# Substitutions in a minibinder against 4a-hydroxytetrahydrobiopterin dehydratase

The target was 4a-hydroxytetrahydrobiopterin dehydratase from Jeotgalibacillus.

Target sequence: MMKLSNEQIEERLSTLINWEINEKGEIEKEFIFDSYLSGIDFSGKVGNEAENKAHHPEITIQFKKVIIRSKTHDSDGLTEKDFSLAHAVERLYDY

Starting binder, the first baseline: QPDDDITIRPQVPADRLQAVREGELADEPVEVTLEATARGRVFYRTVPVPGNAETFERNIREAARAFRREVRRLLRR

Predicted complex (target, then binder):
Amino acid sequence: MMKLSNEQIEERLSTLINWEINEKGEIEKEFIFDSYLSGIDFSGKVGNEAENKAHHPEITIQFKKVIIRSKTHDSDGLTEKDFSLAHAVERLYDY
Amino acid sequence: QPDDDITIRPQVPADRLQAVREGELADEPVEVTLEATARGRVFYRTVPVPGNAETFERNIREAARAFRREVRRLLRR
């Protein structure tokens, strides 16, 4: 899987709501929930998507908040797999 | 409740979303199309949402909550 250029990364980010690049070079977004258990349920659905795509994000579960972070370690950067996962995660979030 | 489970997906034009991300709009409204799916039916509503980068997702969630209530009323008929 090829590492994306900075221009390609900006293009992919322009189609995602509130995803940012953090200091570790990961794409990252915080998702807010009305209850702790809603965040747990969401995290499980994200885990299922990760298994289906064979690409696994870091999932941090906090009180009424879940943080998703993704990077492609084999490429030491961001690839299409990271953005494909981000879009799937967006579709799981109950706005 | 499982029968009232409503999934909402916001849709924002890419150029407008980029402008929000870069802070170019302040509170200038952005048209967001909300797609709600429930019981095999699909509903759409386009609403203006303030384009402030710090509050954009919260503003979308507020619009989605209002649309969800409307969809629930339609499904109870």
């Amino acid at each position: 899987m090829m590492k994306l250029s900075n221009e390609q990364i900006e293009e992919r980010l322009s189609t995602l709501i509130n995803w940012e690049i953090n200091e570790k070079g990961e794409i990252e977004k915080e998702f807010i929930f009305d209850s702790y258990l809603s965040g747990i349920d969401f995290s499980g659905k994200v885990g299922n998507e990760a298994e289906n795509k064979a690409h696994h994000p870091e999932i941090t579960i906090q009180f009424k908040k879940v943080i998703i972070r993704s990077k492609t370690h084999d490429s030491d950067g961001l690839t299409e797999k990271d953005f494909s996962l981000a879009h799937a995660v967006e579709r799981l979030y109950d706005y | 409740q499982p029968d009232d489970d409503i999934t909402i997906r916001p849709q924002v034009p890419a150029d407008r979303l980029q402008a929000v991300r870069e802070g170019e709009l302040a509170d200038e409204p952005v048209e967001v199309t909300l797609e709600a799916t429930a019981r095999g039916r699909v509903f759409y509503r386009t609403v203006p949402v303030p384009g402030n980068a710090e509050t954009f997702e919260r503003n979308i969630r507020e619009a989605a909550r209002a649309f969800r209530r409307e969809v629930r009323r339609l499904l109870r008929r």

Every structure and change in binding described here was predicted by computation, not observed in an experiment.

## Design 1: V12F and R65N

Given V12F and R65N, the design was expected to bind less well than the baseline. Binder loop residue V12 had only grazed target I17, while R65, on the second helix, had formed a salt bridge with target D34. Neutral asparagine cannot keep that charge pair, but with no reliable placement of the variant, neither substitution could be singled out.

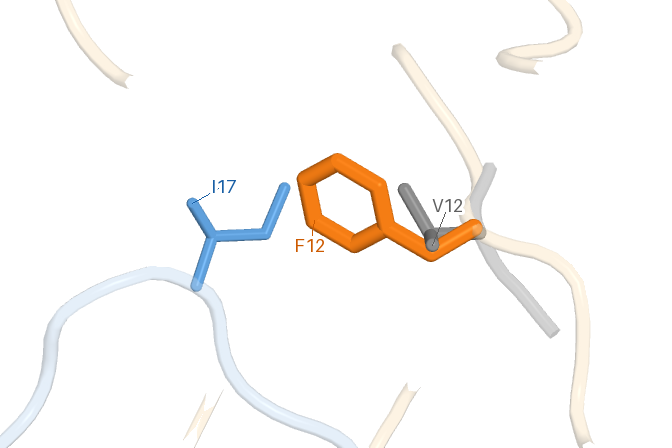
V12F beside target I17, overlaid on the baseline pose, with the old side chain gray, the new one orange and target residues blue. Each close-up shows one of several predicted models, with close polar atoms joined by dashes; the text counts only contacts that most of the models share.

## Design 2: L17K, E57A and R65V

With L17K, E57A and R65V, predicted recognition of the target was poorer. L17, on the binder's first helix, had rested against target residues S14 through I17. E57, on the second, had hydrogen-bonded to target N18, paired with K29 and touched Y95. The complex could not be modelled with confidence; plausibly, putting a charge at a packing site while removing the charges of E57 and R65 cost too much.

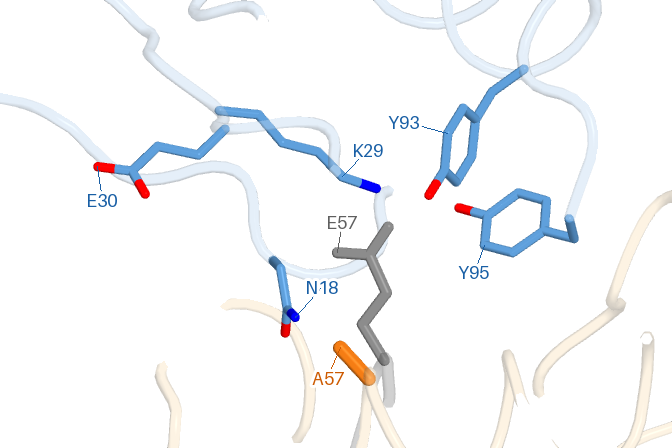
E57A overlaid on the baseline pose, with target N18, K29, Y93 and Y95.

## Design 3: R9Q and Q18R

R9Q and Q18R produced tighter predicted binding, and this design became the baseline. On the binder's first strand, R9 had simply leaned on target R91, one positive side chain against another. Q9 kept that contact and hydrogen-bonded to the target backbone at E90, R91 and Y93, a job well suited to a neutral amide.

On the first helix, Q18 had hardly reached target E10 and S14, whereas the longer R18 lay against S14 and hydrogen-bonded to it. The backbone of binder I8 also gained a hydrogen bond to target D94, although binder E22 now sat near the like-charged target E10. Either substitution, or both, could have supplied the gain.

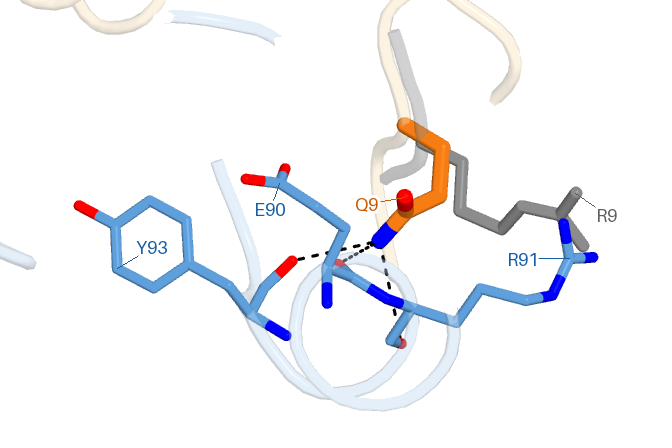
R9Q with target E90, R91 and Y93.

## Design 4: T7Y and R61I

For T7Y with R61I, the computed verdict was destabilizing for binding. T7, on the binder's first strand, had only brushed target D94, and R61, on the second helix, was by now just skimming target Y93 and Y95. Such faint contacts did not explain the loss, and the variant gave no trustworthy pose to inspect.

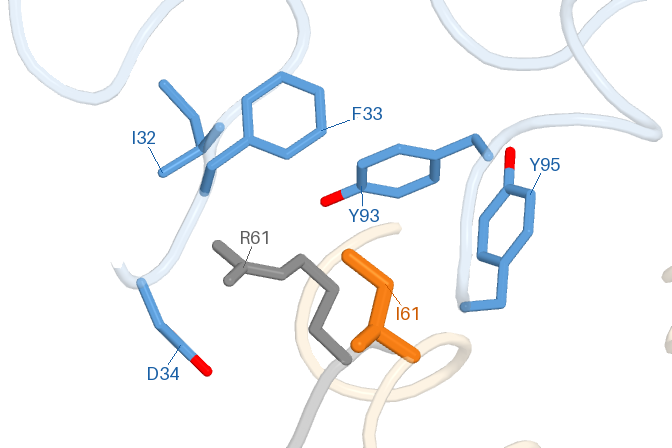
R61I near target I32, D34, Y93 and Y95.

## Design 5: I8N, L17Y and R61W

I8N, L17Y and R61W together were likely to be highly detrimental to binding, relative to the baseline. Binder I8 had used its backbone to hydrogen-bond with target D94 and Y95. Asparagine retains those atoms but favors a strand less than isoleucine does. Large aromatic rings at binder positions 17 and 61 may also have crowded the interface, though the binding mode was too uncertain to tell.

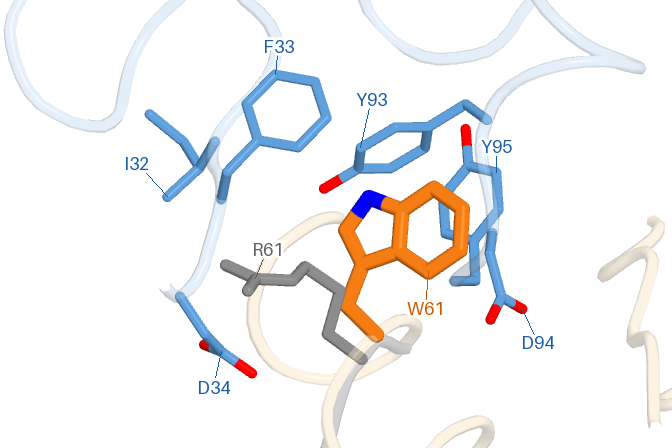
R61W overlaid on the baseline pose, with target I32 to D34 and Y93 to Y95.

## Design 6: I8M and E57D

In the predictions, I8M with E57D seemed to hurt badly, leaving no well-defined complex. Both look conservative, but methionine lacks the branching near the backbone that suits binder I8 to its strand. Aspartate keeps the charge of E57 on a shorter arm, which may not have reached target N18 and K29 while still touching Y95.

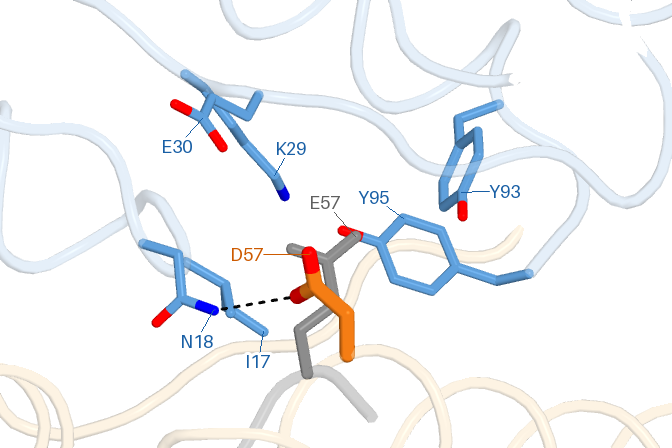
E57D among target I17, N18, K29 and Y95.

## Design 7: D5G and R65K

Given D5G and R65K, the design was expected to surpass the baseline in binding, and it took over that role. Neither binder position held a persistent target contact before or after; R65 had already lost its salt bridge to target D34. What changed was the binder's N-terminal Q1, which settled against target D94 and hydrogen-bonded to its backbone. Glycine in the loop at position 5 may have freed the terminus to get there, but its effect was not separated from that of K65.

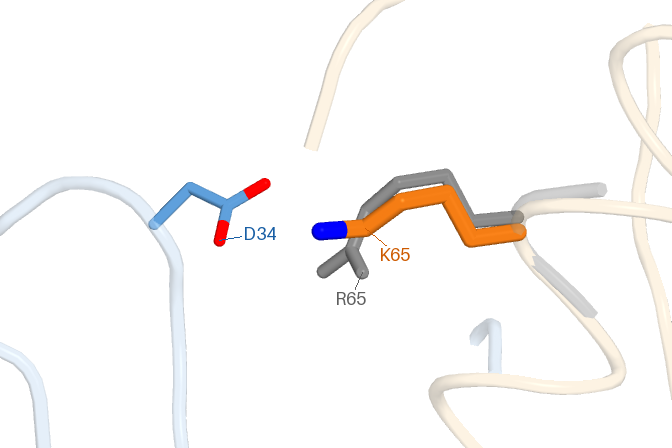
R65K and target D34.

## Design 8: P10L and L74E

In the P10L and L74E design, predicted recognition of the target was far poorer. P10, on the binder's first strand, had touched both target I17 and Y95. L10 kept only Y95, and neighboring binder Q9 stopped resting on target R91. Position 74, on the second helix, stayed clear of the target, so any harm from replacing its leucine with a charge was presumably indirect, perhaps through the binder's fold.

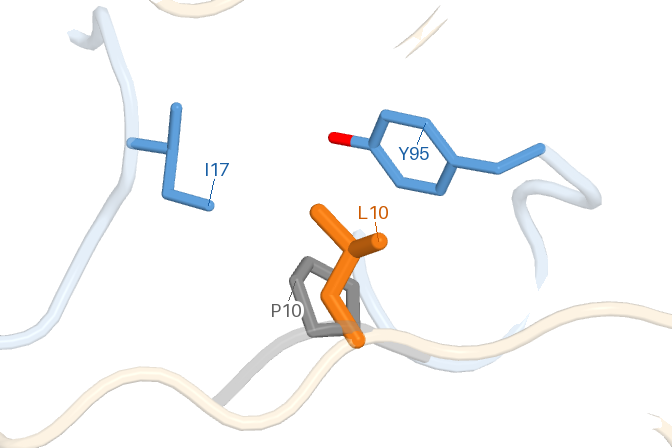
P10L with target I17 and Y95.

## Design 9: V12F and L17I

V12F and L17I produced weaker predicted binding. Binder F12 made real contact with target I17, which valine had only grazed, and the new isoleucine met target S14, T15 and I17 just as leucine had. Binder F56 also reached target I17, and binder R18 and E57 gained hydrogen bonds to target S14 and Y95, respectively, while binder P10 lost touch with target I17. These mostly added contacts did not account for the decline.

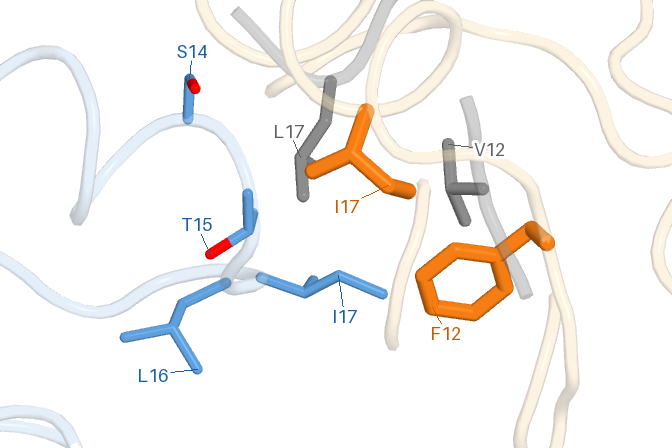
L17I and V12F with target S14, T15, L16 and I17.

## Design 10: L17V and E57K

For L17V with E57K, the computed verdict was strongly destabilizing for binding, and no credible pose emerged. Valine offers less reach toward target S14, T15 and I17 than binder L17 did. E57 had been lying against target N18 and Y95, and a lysine there would bring positive charge near target K29, a plausible source of repulsion.

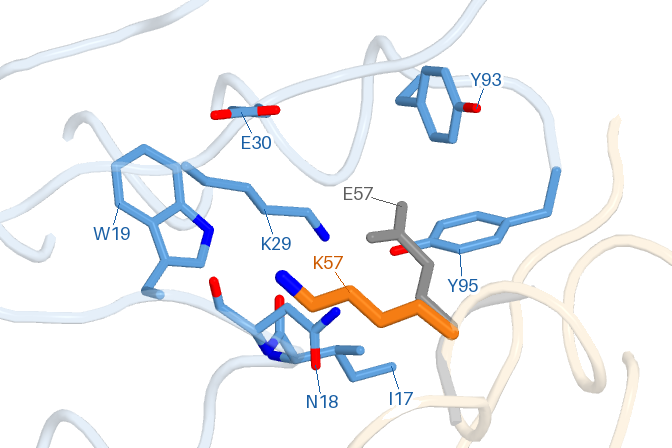
E57K overlaid on the baseline pose, with target I17, N18, K29 and Y95.

## Design 11: P10L, R21N and E22S

P10L, R21N and E22S together were likely to be highly beneficial for binding, and this design became the baseline. On the binder's first helix, R21 had paired with target E10 and leaned on L13. The shorter N21 instead sat against target S14 and hydrogen-bonded to the backbone of S14 and L16. S22 made no lasting contact, but it removed the negative charge that had been close to target E10.

Binder R18 gained a salt bridge to target E11, and binder Q1 gained contact with target F33 and Y95, while binder Q9 let go of target R91's side chain and Y93's backbone. L10 again touched only target Y95. Since P10L had also appeared in design 8, its partners evidently mattered, and backbone recognition with relief of repulsion was a reasonable reading of the gain.

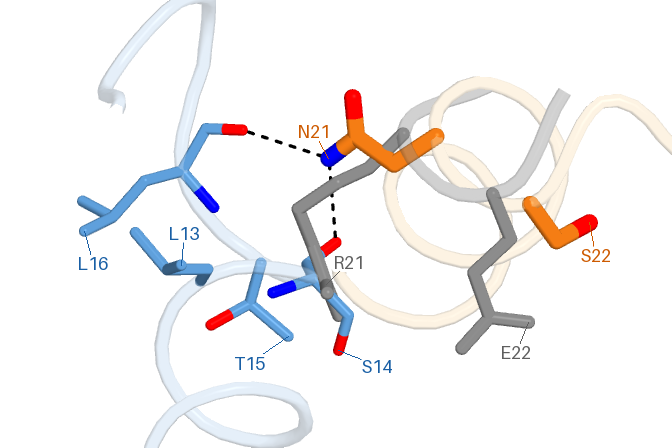
R21N and E22S with target L13 to L16, the old binder overlaid on the new pose.

## Design 12: I8V and R58E

I8V with R58E seemed to hurt predicted binding severely. Besides its backbone hydrogen bonds, binder I8 had by now been resting against target Y95, and valine offers the ring a smaller surface. R58, on the second helix, had no regular target partner, although reversing its charge could have acted indirectly. The variant's position on the target remained unresolved.

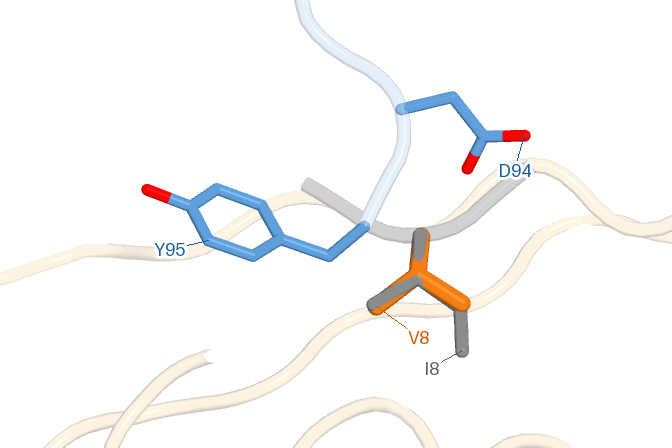
I8V overlaid on the baseline pose, with target D94 and Y95.

## Design 13: Q1E and R68G

Given Q1E and R68G, the design was expected to fall far short of the baseline, and it found no dependable pose. Binder Q1 had hydrogen-bonded to target Y93 and to the backbone of I32, D34 and D94. Glutamate cannot donate side-chain hydrogen bonds and would bring negative charge near those aspartates. R68G removed the second helix's salt bridge to target D94, so both substitutions probably worked against this acidic patch.

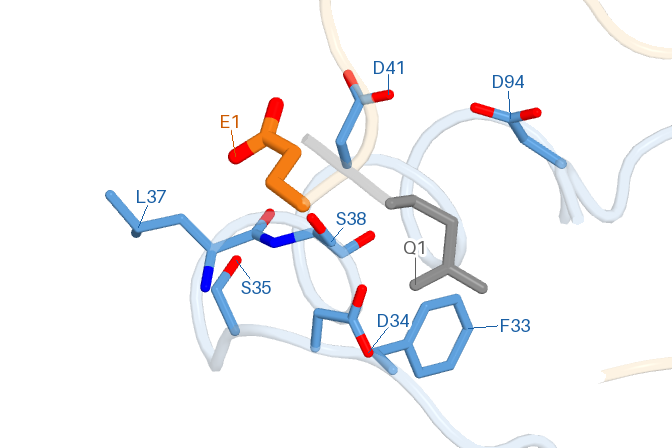
Q1E overlaid on the baseline pose, with target F33, D34, D41 and D94.

## Design 14: F43R and E57R

With F43R and E57R, predicted recognition of the target was much poorer, and the docking was ambiguous. Binder E57 had paired with target K29, hydrogen-bonded to N18 and Y95, and touched I17. Arginine would turn that charge pair into a repulsion. F43, on the third strand, had no consistent target contact, but trading its ring for a charge might have unsettled the binder itself.

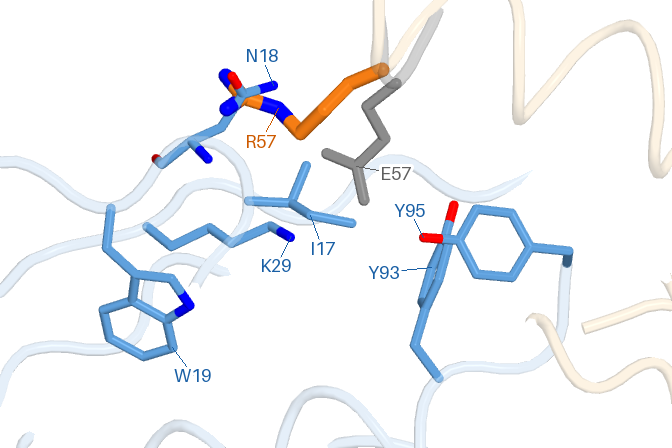
E57R overlaid on the baseline pose, with target I17, N18, K29 and Y95.

## Design 15: T7R, R18L and R61V

T7R, R18L and R61V produced much weaker predicted binding. Binder R18 had lain along target S14 and T15 and paired with E11, which leucine cannot do. Binder R61 had rested on target I32 and Y95, probably beyond valine's reach, and binder T7 against target D94. Without a convincing modelled complex, the loss could not be apportioned.

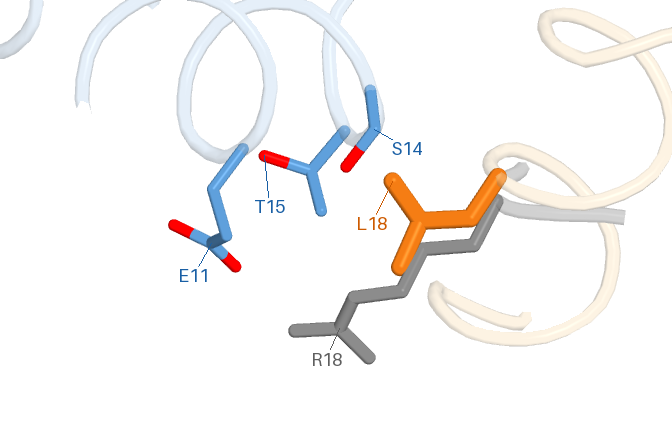
R18L overlaid on the baseline pose, with target E11, S14 and T15.

## Design 16: I8V, R58E and L74E

For I8V, R58E and L74E, the computed verdict was strongly destabilizing for binding. The binder shifted, and V8 kept none of I8's contacts with target D94 and Y95. Binder Q1 came off target Y95, and binder R18 off target S14. Neither new glutamate engaged the target. Design 12 had already fared badly without L74E, so that substitution was not needed to explain the loss.

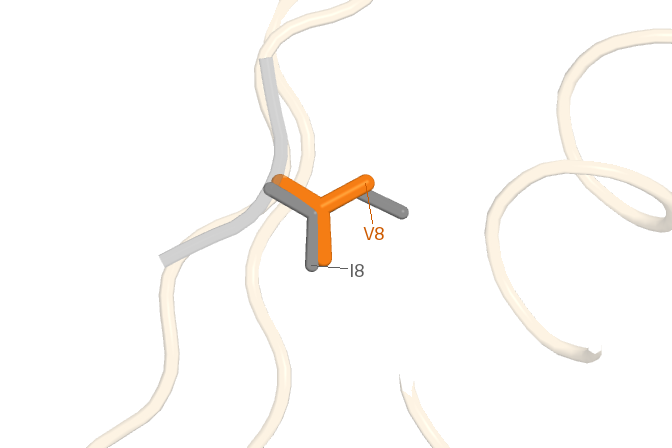
I8V with the old binder overlaid on the new pose, and no target residue close enough to draw.

## Design 17: L10F and A53G

L10F with A53G was likely to be highly detrimental to binding, relative to the baseline. Binder L10 had nestled against target Y95, where a phenyl ring may have been too bulky. Binder loop residue A53 had scarcely met target N18, but glycine could have loosened the approach to the second helix. No pose was firm enough to test either idea.

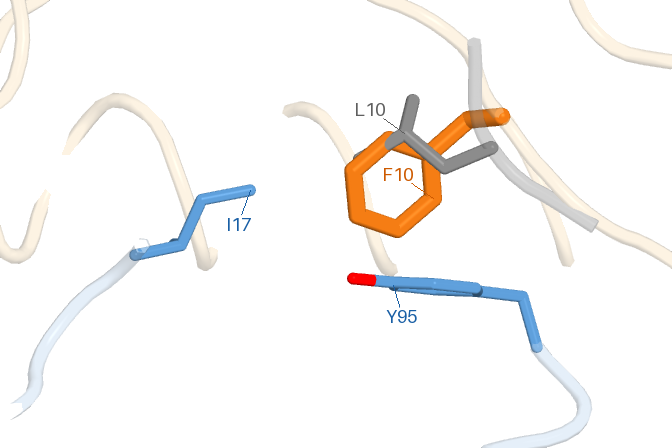
L10F overlaid on the baseline pose, with target I17 and Y95.

## What the predictions favor against this target

Design 11 was the best overall, with a confidently modelled interface and far better predicted binding than the start. It carried D5G, R9Q, P10L, Q18R, R21N, E22S and R65K.

Final binder: QPDDGITIQLQVPADRLRAVNSGELADEPVEVTLEATARGRVFYRTVPVPGNAETFERNIREAAKAFRREVRRLLRR

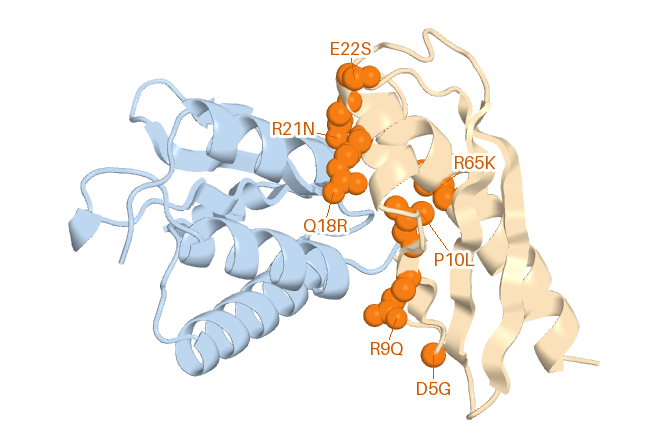
The final complex, with the target pale blue, the binder pale orange and side chains that differ from the start as orange spheres.

Substitutions always came in groups, so preferences at single positions remain inferences. The predictions favored surrounding the target's terminal Y95 with binder I8, L10, I60, A64 and the long side chain of R61, with I8 also pairing backbone to backbone. Target I17 was covered by the hydrophobic binder residues L17 and F56.

Around that core, the predictions favored neutral amides at binder positions 1, 9 and 21 to hydrogen-bond with exposed target backbone. They also favored matched charges: binder R18 with target E11, binder R68 with target D94, and a full-length glutamate at binder position 57 for target K29 and N18.

Acidic side chains at binder positions 1 and 22, and basic ones at 57, look best avoided. Every design that replaced binder I8, L17, E57 or R61 had poorer predicted binding, even with conservative choices, as did those that added aromatic bulk at positions 7, 10 or 12 or put a charge in place of F43 or L74.